Our starting design is a nanobody, and its target is a PqqD family protein from Bacillota.

Target: MAIPFIMMSLDKPRKLRFGMGAMVEFEQLTGIKLMELNDEMSMDVCSKLLWIMLKQEDKELTLEKTCELIDEYAESITEVITAITKAIEAAFQKETNHPNVKPLKK

Starting nanobody: EVQLVESGGGLVQAGESLRLSCAASGSGLFILETGWYRQPPGKQREGVAAIDIDGDLYYAESVKGRFAISKANAKNTVYLQMNSLRPEDTAVYYCKVLRLGQDYWGQGTQVTVSS

Computed backbone of the complex, before any changes:
Amino acid sequence: MAIPFIMMSLDKPRKLRFGMGAMVEFEQLTGIKLMELNDEMSMDVCSKLLWIMLKQEDKELTLEKTCELIDEYAESITEVITAITKAIEAAFQKETNHPNVKPLKK
Amino acid sequence: EVQLVESGGGLVQAGESLRLSCAASGSGLFILETGWYRQPPGKQREGVAAIDIDGDLYYAESVKGRFAISKANAKNTVYLQMNSLRPEDTAVYYCKVLRLGQDYWGQGTQVTVSS
């Protein structure tokens, strides 16, 4: 079963994956269980989470380089959190039960 | 984790408006989607409206143009403005949050629209 990914534009289009191995690595690295993430999450935790997701497709990527990519290419910390959220939800393969309509346009 | 409290339900006449609120306590980060669902008497629960993490809005065809979902800035509160209410809108309305792969549901608020 393939681990789903989401795309994030940094220095180039990059894939974020958060499979079981990545989840275990995150918990081992930080001591934080995924379900314990909250609004007081540090940028250290946020950057490590993104790094673990990115390095699934780029094994040579370092945490320091990940922080540089965030600084240079992310429009905001909100963009990083959004990408992380989508990657986590993709890994759970949770269906949304949207009403059968397209988003409203402005 | 996340606790949801709906409010704003009640008894109204057809054509009137109500505004439902869904206040989330606990963590507000990592929410992929917040939505409103309803269960009419004797029917299955159905989706009404949703707002996702990108701010995209979704509506059931039956409420499009009459209902509006919105989200309060810097708050864990989502609203459903229900205009031009009809008797068929009578239902228990539930708020749902999808966070970290888990669904969280409120206890529901009754909306009754008399003709």
């Amino acid at each position: 079963m393939a681990i789903p990914f989401i795309m994030m534009s940094l220095d180039k289009p990059r894939k974020l994956r958060f499979g079981m191995g990545a989840m275990v690595e995150f918990e081992q690295l930080t001591g934080i269980k995924l379900m314990e993430l909250n609004d007081e999450m540090s940028m250290d935790v946020c950057s490590k989470l993104l790094w673990i997701m990115l390095k699934q497709e780029d094994k040579e990527l370092t945490l320091e380089k990940t922080c540089e990519l965030i600084d240079e290419y992310a429009e905001s910390i909100t963009e990083v959190i959004t990408a992380i959220t989508k990657a986590i939800e993709a890994a759970f393969q949770k269906e949304t039960n949207h009403p059968n309509v397209k988003p409203l346009k402005k | 984790e996340v606790q949801l409290v709906e409010s704003g339900g009640g008894l109204v006449q057809a054509g009137e408006s109500l505004r439902l609120s869904c206040a989330a306590s606990g963590s507000g980060l990592f929410i992929l989607e917040t939505g409103w669902y309803r269960q009419p008497p004797g029917k299955q629960r159905e989706g009404v409206a949703a707002i996702d993490i990108d701010g995209d809005l979704y509506y059931a065809e039956s409420v499009k143009g009459r209902f509006a979902i919105s989200k309060a800035n810097a708050k864990n509160t989502v609203y459903l403005q229900m205009n031009s209410l009809r008797p068929e809108d009578t239902a228990v309305y539930y708020c749902k949050v999808l966070r970290l792969g888990q669904d969280y549901w409120g206890q529901g608020t009754q909306v009754t629209v008399s003709s």

Residues are numbered sequentially along each chain, not by an antibody scheme. The structures and outcomes we discuss come from a structural model: they are plausible predictions, untested by experiment.

The nanobody's CDR1 lies along the target's L37 to M41 loop, with F30 reaching a hydrophobic patch beside it. CDR2 meets the target's helix around T85 and K86, while CDR3 spans the target's M35, I88 and E89. Each design modifies the best so far, which we call the incumbent.

## Design 1: positions 28, 32 and 100

We begin with G to T at position 28, L to I at 32 and L to M at 100. The backbone of G28 hydrogen-bonds to the target's D39, L32 touches E89, and L100 contacts M35, L37, I88 and E89.

The modelled interface improves, making this the incumbent. T28 adds a hydrogen bond to D39, I32 extends to T85 and K86, and M100 settles among L34, M35, I88 and F92. Any of the three could be responsible.

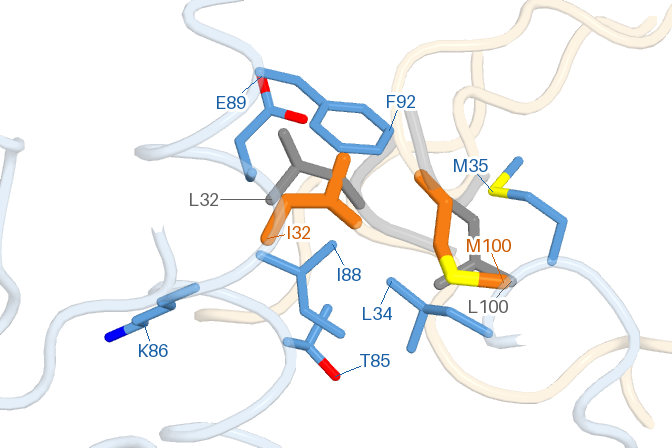
L to M at 100 and L to I at 32 near the target's L34, M35, T85, K86 and F92, with old side chains gray, new ones orange and target residues blue. Here and below, any dashes link polar atoms that lie close in one sampled model; some don't hold up in repeat predictions, and the text doesn't count them.

## Design 2: position 99

Next is R to K at position 99, where arginine hydrogen-bonds to the target's backbone at M35 and L37.

The mutation is predicted to be harmless, but without a gain the incumbent stays. Lysine loses those bonds and only grazes E89. New CDR1 contacts with the target's L37 may compensate.

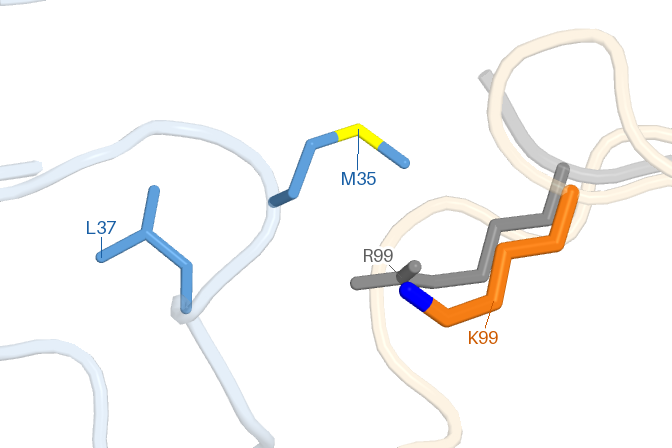
R to K at 99 beside the target's M35 and L37.

## Design 3: position 100

M to W at position 100 replaces the side chain lying among the target's L34, M35, I88 and F92.

This design comes out behind in the prediction. Tryptophan picks up L37 but loses F92, suggesting that its rigid rings fit less well than a flexible chain.

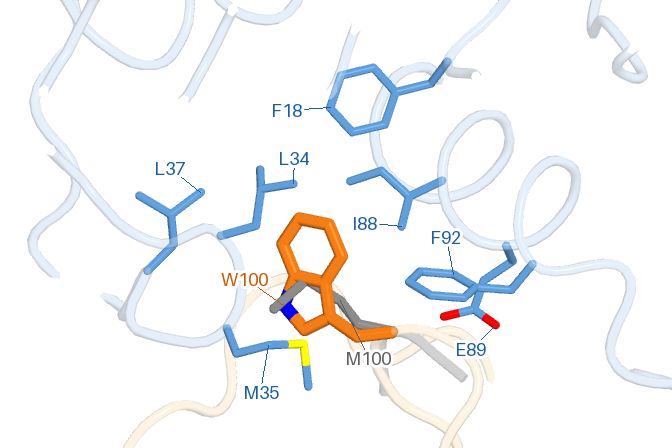
M to W at 100 amid the target's L34, M35, L37, I88 and F92.

## Design 4: positions 27, 58 and 102

Here we have S to R at position 27, Y to I at 58 and Q to E at 102. Y58 rests on the target's P103, while S27 brushes L37 to D39 and Q102 brushes M35.

The modelled interface deteriorates. I58 reaches L104 and K106, but R27 and E102 make little contact. The pose shifts, costing CDR1 some hydrogen bonds to D39, and we cannot single out a cause.

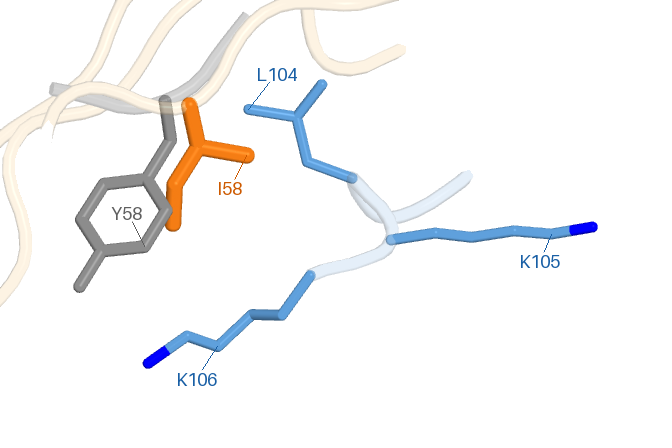
Y to I at 58 near the target's L104 to K106, with the old binder overlaid on the new pose.

## Design 5: position 28

T to Y at position 28 changes a residue with two hydrogen bonds to the target's D39.

The swap is predicted to be harmful. Tyrosine finds no stable partner, the pose moves, and the binder's F30 loses the target's I84. The ring is probably too large to sit against this loop.

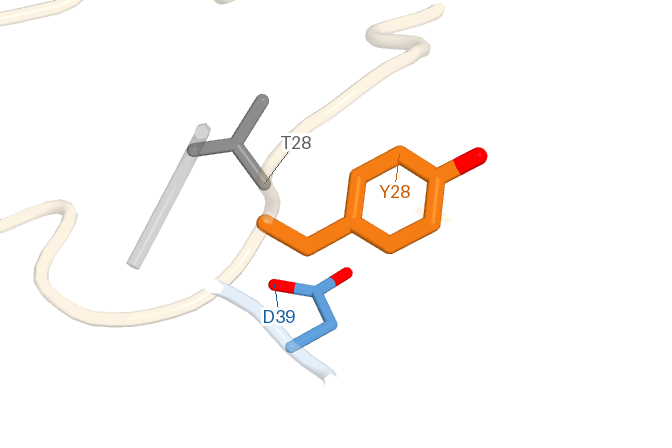
T to Y at 28 beside the target's D39.

## Design 6: position 58

Now take Y to T at position 58, where the ring lies against the target's P103.

This is predicted to boost binding, and we have a new incumbent. T58 contacts L104 and K106, while the binder's framework residues Q44 and R45 pick up the target's N100 to K102. Removing the ring may let the target's tail settle along the framework.

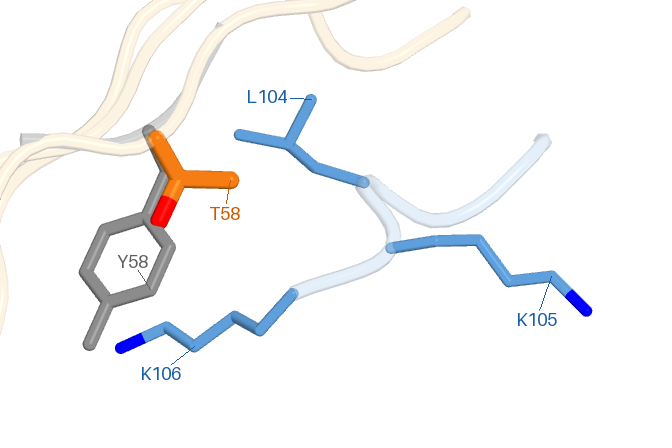
Y to T at 58 near the target's L104 to K106, with the old binder overlaid on the new pose.

## Design 7: position 98

L to P at position 98 alters a CDR3 residue that leans on the target's E89 and K94.

The design falls far behind in the prediction. Proline hardly reaches E89, the pose shifts, and the binder's F30 leaves the target's L37 and M41. Proline restricts the backbone and lacks an amide hydrogen, so it may distort the base of CDR3.

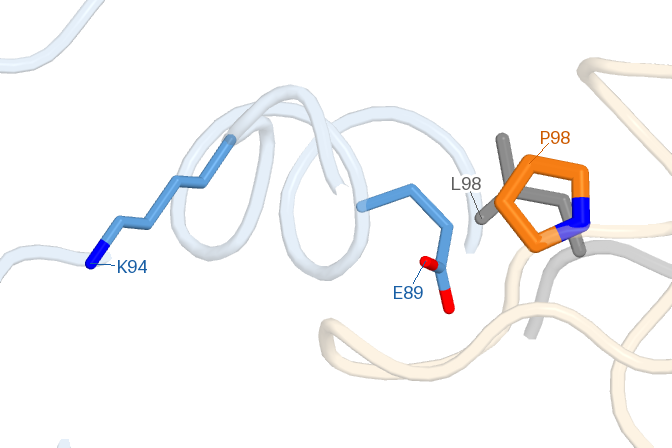
L to P at 98 near the target's E89 and K94.

## Design 8: positions 29, 53 and 101

Consider L to F at position 29, I to V at 53 and G to L at 101. On the target, L29 touches N38, D39 and M41, I53 touches T82, T85 and K86, and G101's backbone bonds to E89.

Together they are predicted to be very harmful. The model cannot place the nanobody reliably, leaving no contacts to interpret. Crowding at 29 or 101 is only a guess.

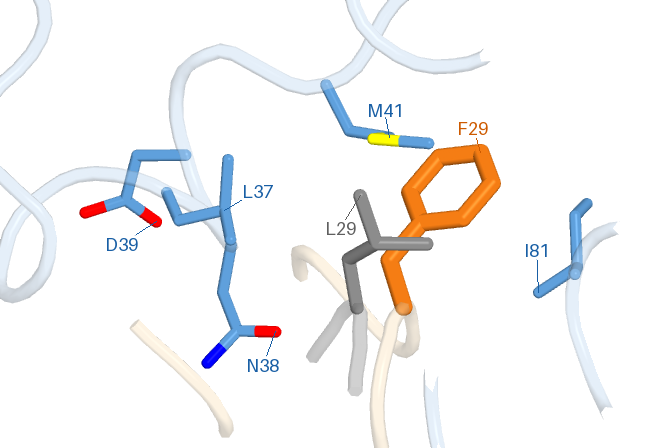
L to F at 29 with the target's L37, N38, D39, M41 and I81.

## Design 9: position 100

With M to F at position 100, we revisit the contact with the target's L34, M35, I88 and F92.

Predicted binding diminishes. F100 gains a backbone bond to E89 but loses L34, and the binder's L98 slips off E89. Of the four residues tried here, only methionine reaches both L34 and F92, which may explain its edge over the aromatics.

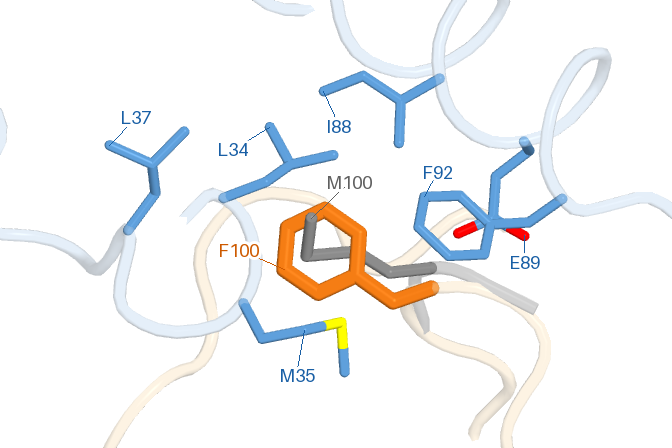
M to F at 100 among the target's L34, M35, I88, E89 and F92.

## Design 10: positions 31, 54 and 58

This design combines I to L at position 31, D to S at 54 and T to V at 58. I31 skims the target's T85, D54 forms a salt bridge with K86, and T58 contacts L104 and K106.

The modelled interface deteriorates sharply. L31 still only skims T85, S54 reduces the salt bridge to a hydrogen bond, and V58 loses K106. The lost charge pair is a plausible cause, though it is not tested alone.

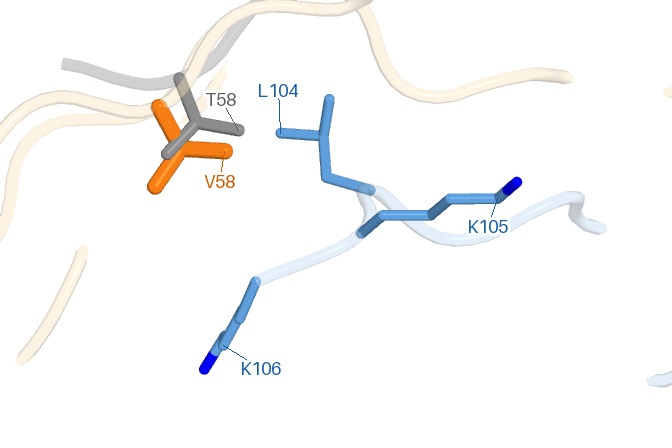
T to V at 58 beside the target's L104 to K106.

## Design 11: position 29

L to A at position 29 trims a side chain lying on the target's N38, D39 and M41.

Alanine comes out ahead in the prediction and joins the incumbent. The backbones of T28 and A29 both now hydrogen-bond to that of the target's L37, and the binder's S27 meets E36. A smaller side chain apparently lets the two backbones draw together.

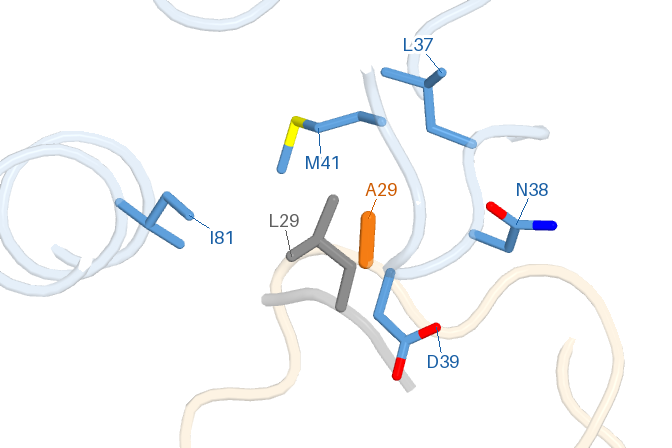
L to A at 29 against the target's L37, N38, D39 and M41.

## Design 12: positions 28, 53 and 98

We turn to T to M at position 28, I to L at 53 and L to I at 98. T28 bonds to the target's backbone at L37 and D39, I53 covers T82, T85 and K86, and L98 touches E89.

The combination is predicted to diminish binding. L53 keeps the same partners, but I98 loosens from E89, and both M28 and the binder's N76 lose their bonds to D39. Methionine's lack of a hydroxyl may contribute.

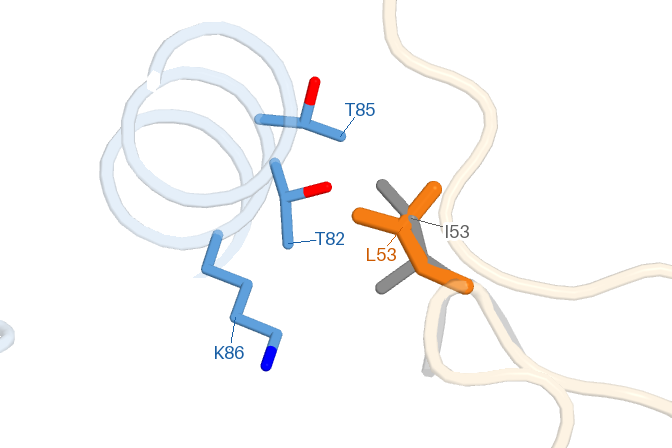
I to L at 53 facing the target's T82, T85 and K86.

## Design 13: positions 32, 98 and 103

The mutations are I to S at position 32, L to F at 98 and D to K at 103. I32 spans the target's T85, K86 and E89, L98 touches E89, and D103 hydrogen-bonds to H98.

The prediction puts this design well behind. S32 retains only E89, F98 has no consistent contact, K103 loses the H98 bond, and the binder's G101 releases E89. These losses probably add up.

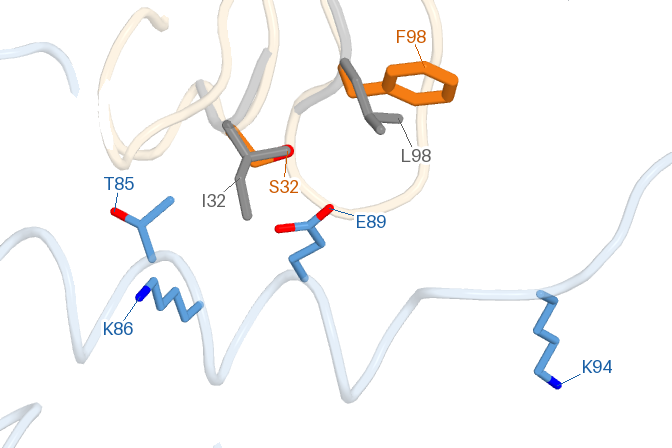
I to S at 32 and L to F at 98 near the target's T85, K86, E89 and K94.

## Design 14: position 30

F to M at position 30 changes the ring nestled among the target's L34, L37, M41, L49, I84, T85 and I88.

This single mutation is predicted to diminish binding greatly. Methionine misses L34, L49 and I84, and the binder's T28 loses its bonds to the target's loop. The ring seems both to fill the pocket and to hold CDR1 in place.

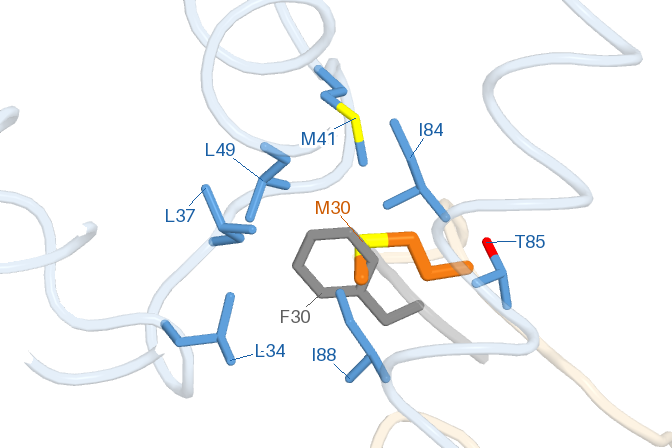
F to M at 30 among the target's L34, L37, M41, L49, I84, T85 and I88.

## Design 15: positions 32, 98 and 99

Here come I to Y at position 32, L to R at 98 and R to K at 99. I32 lies on the target's T85, K86 and E89, L98 on E89, and R99 bonds to the backbone of L34, M35 and L37.

The modelled interface is about as good as before, so the incumbent stands. R98 gains a salt bridge with E89 and hydrogen bonds to K94 and T96, while Y32 loses T85 and K99 loses the backbone bonds. Gains and losses may cancel.

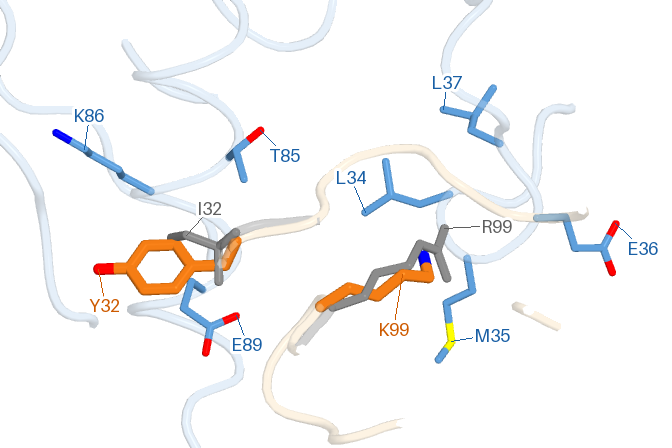
I to Y at 32 and R to K at 99 near the target's L34 to L37, T85, K86 and E89.

## Design 16: position 59

Y to N at position 59 replaces a residue that only grazes the target's L104.

The change is predicted to be harmless, and is not adopted. Asparagine is equally peripheral, which may be why it matters little. Salt bridges appear between the binder's K75 and the target's D39 and E40, without an overall gain.

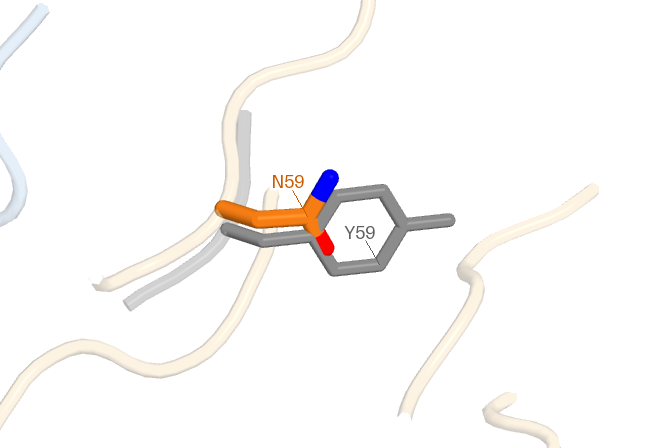
Y to N at 59, with no target residue close enough to draw.

## What the target wants

The best overall is design 11, far ahead of the start in the prediction and with a confidently modelled interface. It carries T28, A29, I32, T58 and M100.

Final nanobody: EVQLVESGGGLVQAGESLRLSCAASGSTAFIIETGWYRQPPGKQREGVAAIDIDGDLTYAESVKGRFAISKANAKNTVYLQMNSLRPEDTAVYYCKVLRMGQDYWGQGTQVTVSS

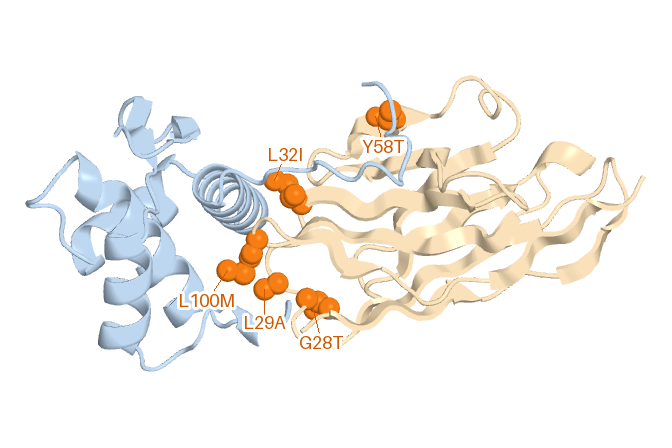
The whole final complex, with the target pale blue, the binder pale orange and side chains that differ from the start as orange spheres.

The predictions favor two hydrophobic anchors on the binder: an aromatic F30 in the pocket around the target's L37, L49 and I84, and a flexible M100 between L34 and F92. They also favor small residues beside the target's loop and tail: hydrogen-bonding T28, A29 to let the backbones pair, and T58 in place of a ring.

Along the target's T82 to E89 helix, the favored design keeps aliphatic I32, I53 and L98, acidic D54 opposite K86, and G101 bonding to E89, though the evidence here comes mostly from combined mutations. Binder positions 59 and 99 tolerate the changes tried. The predictions argue against proline at 98, aromatic bulk at 28 or 100, and giving up the ring at 30.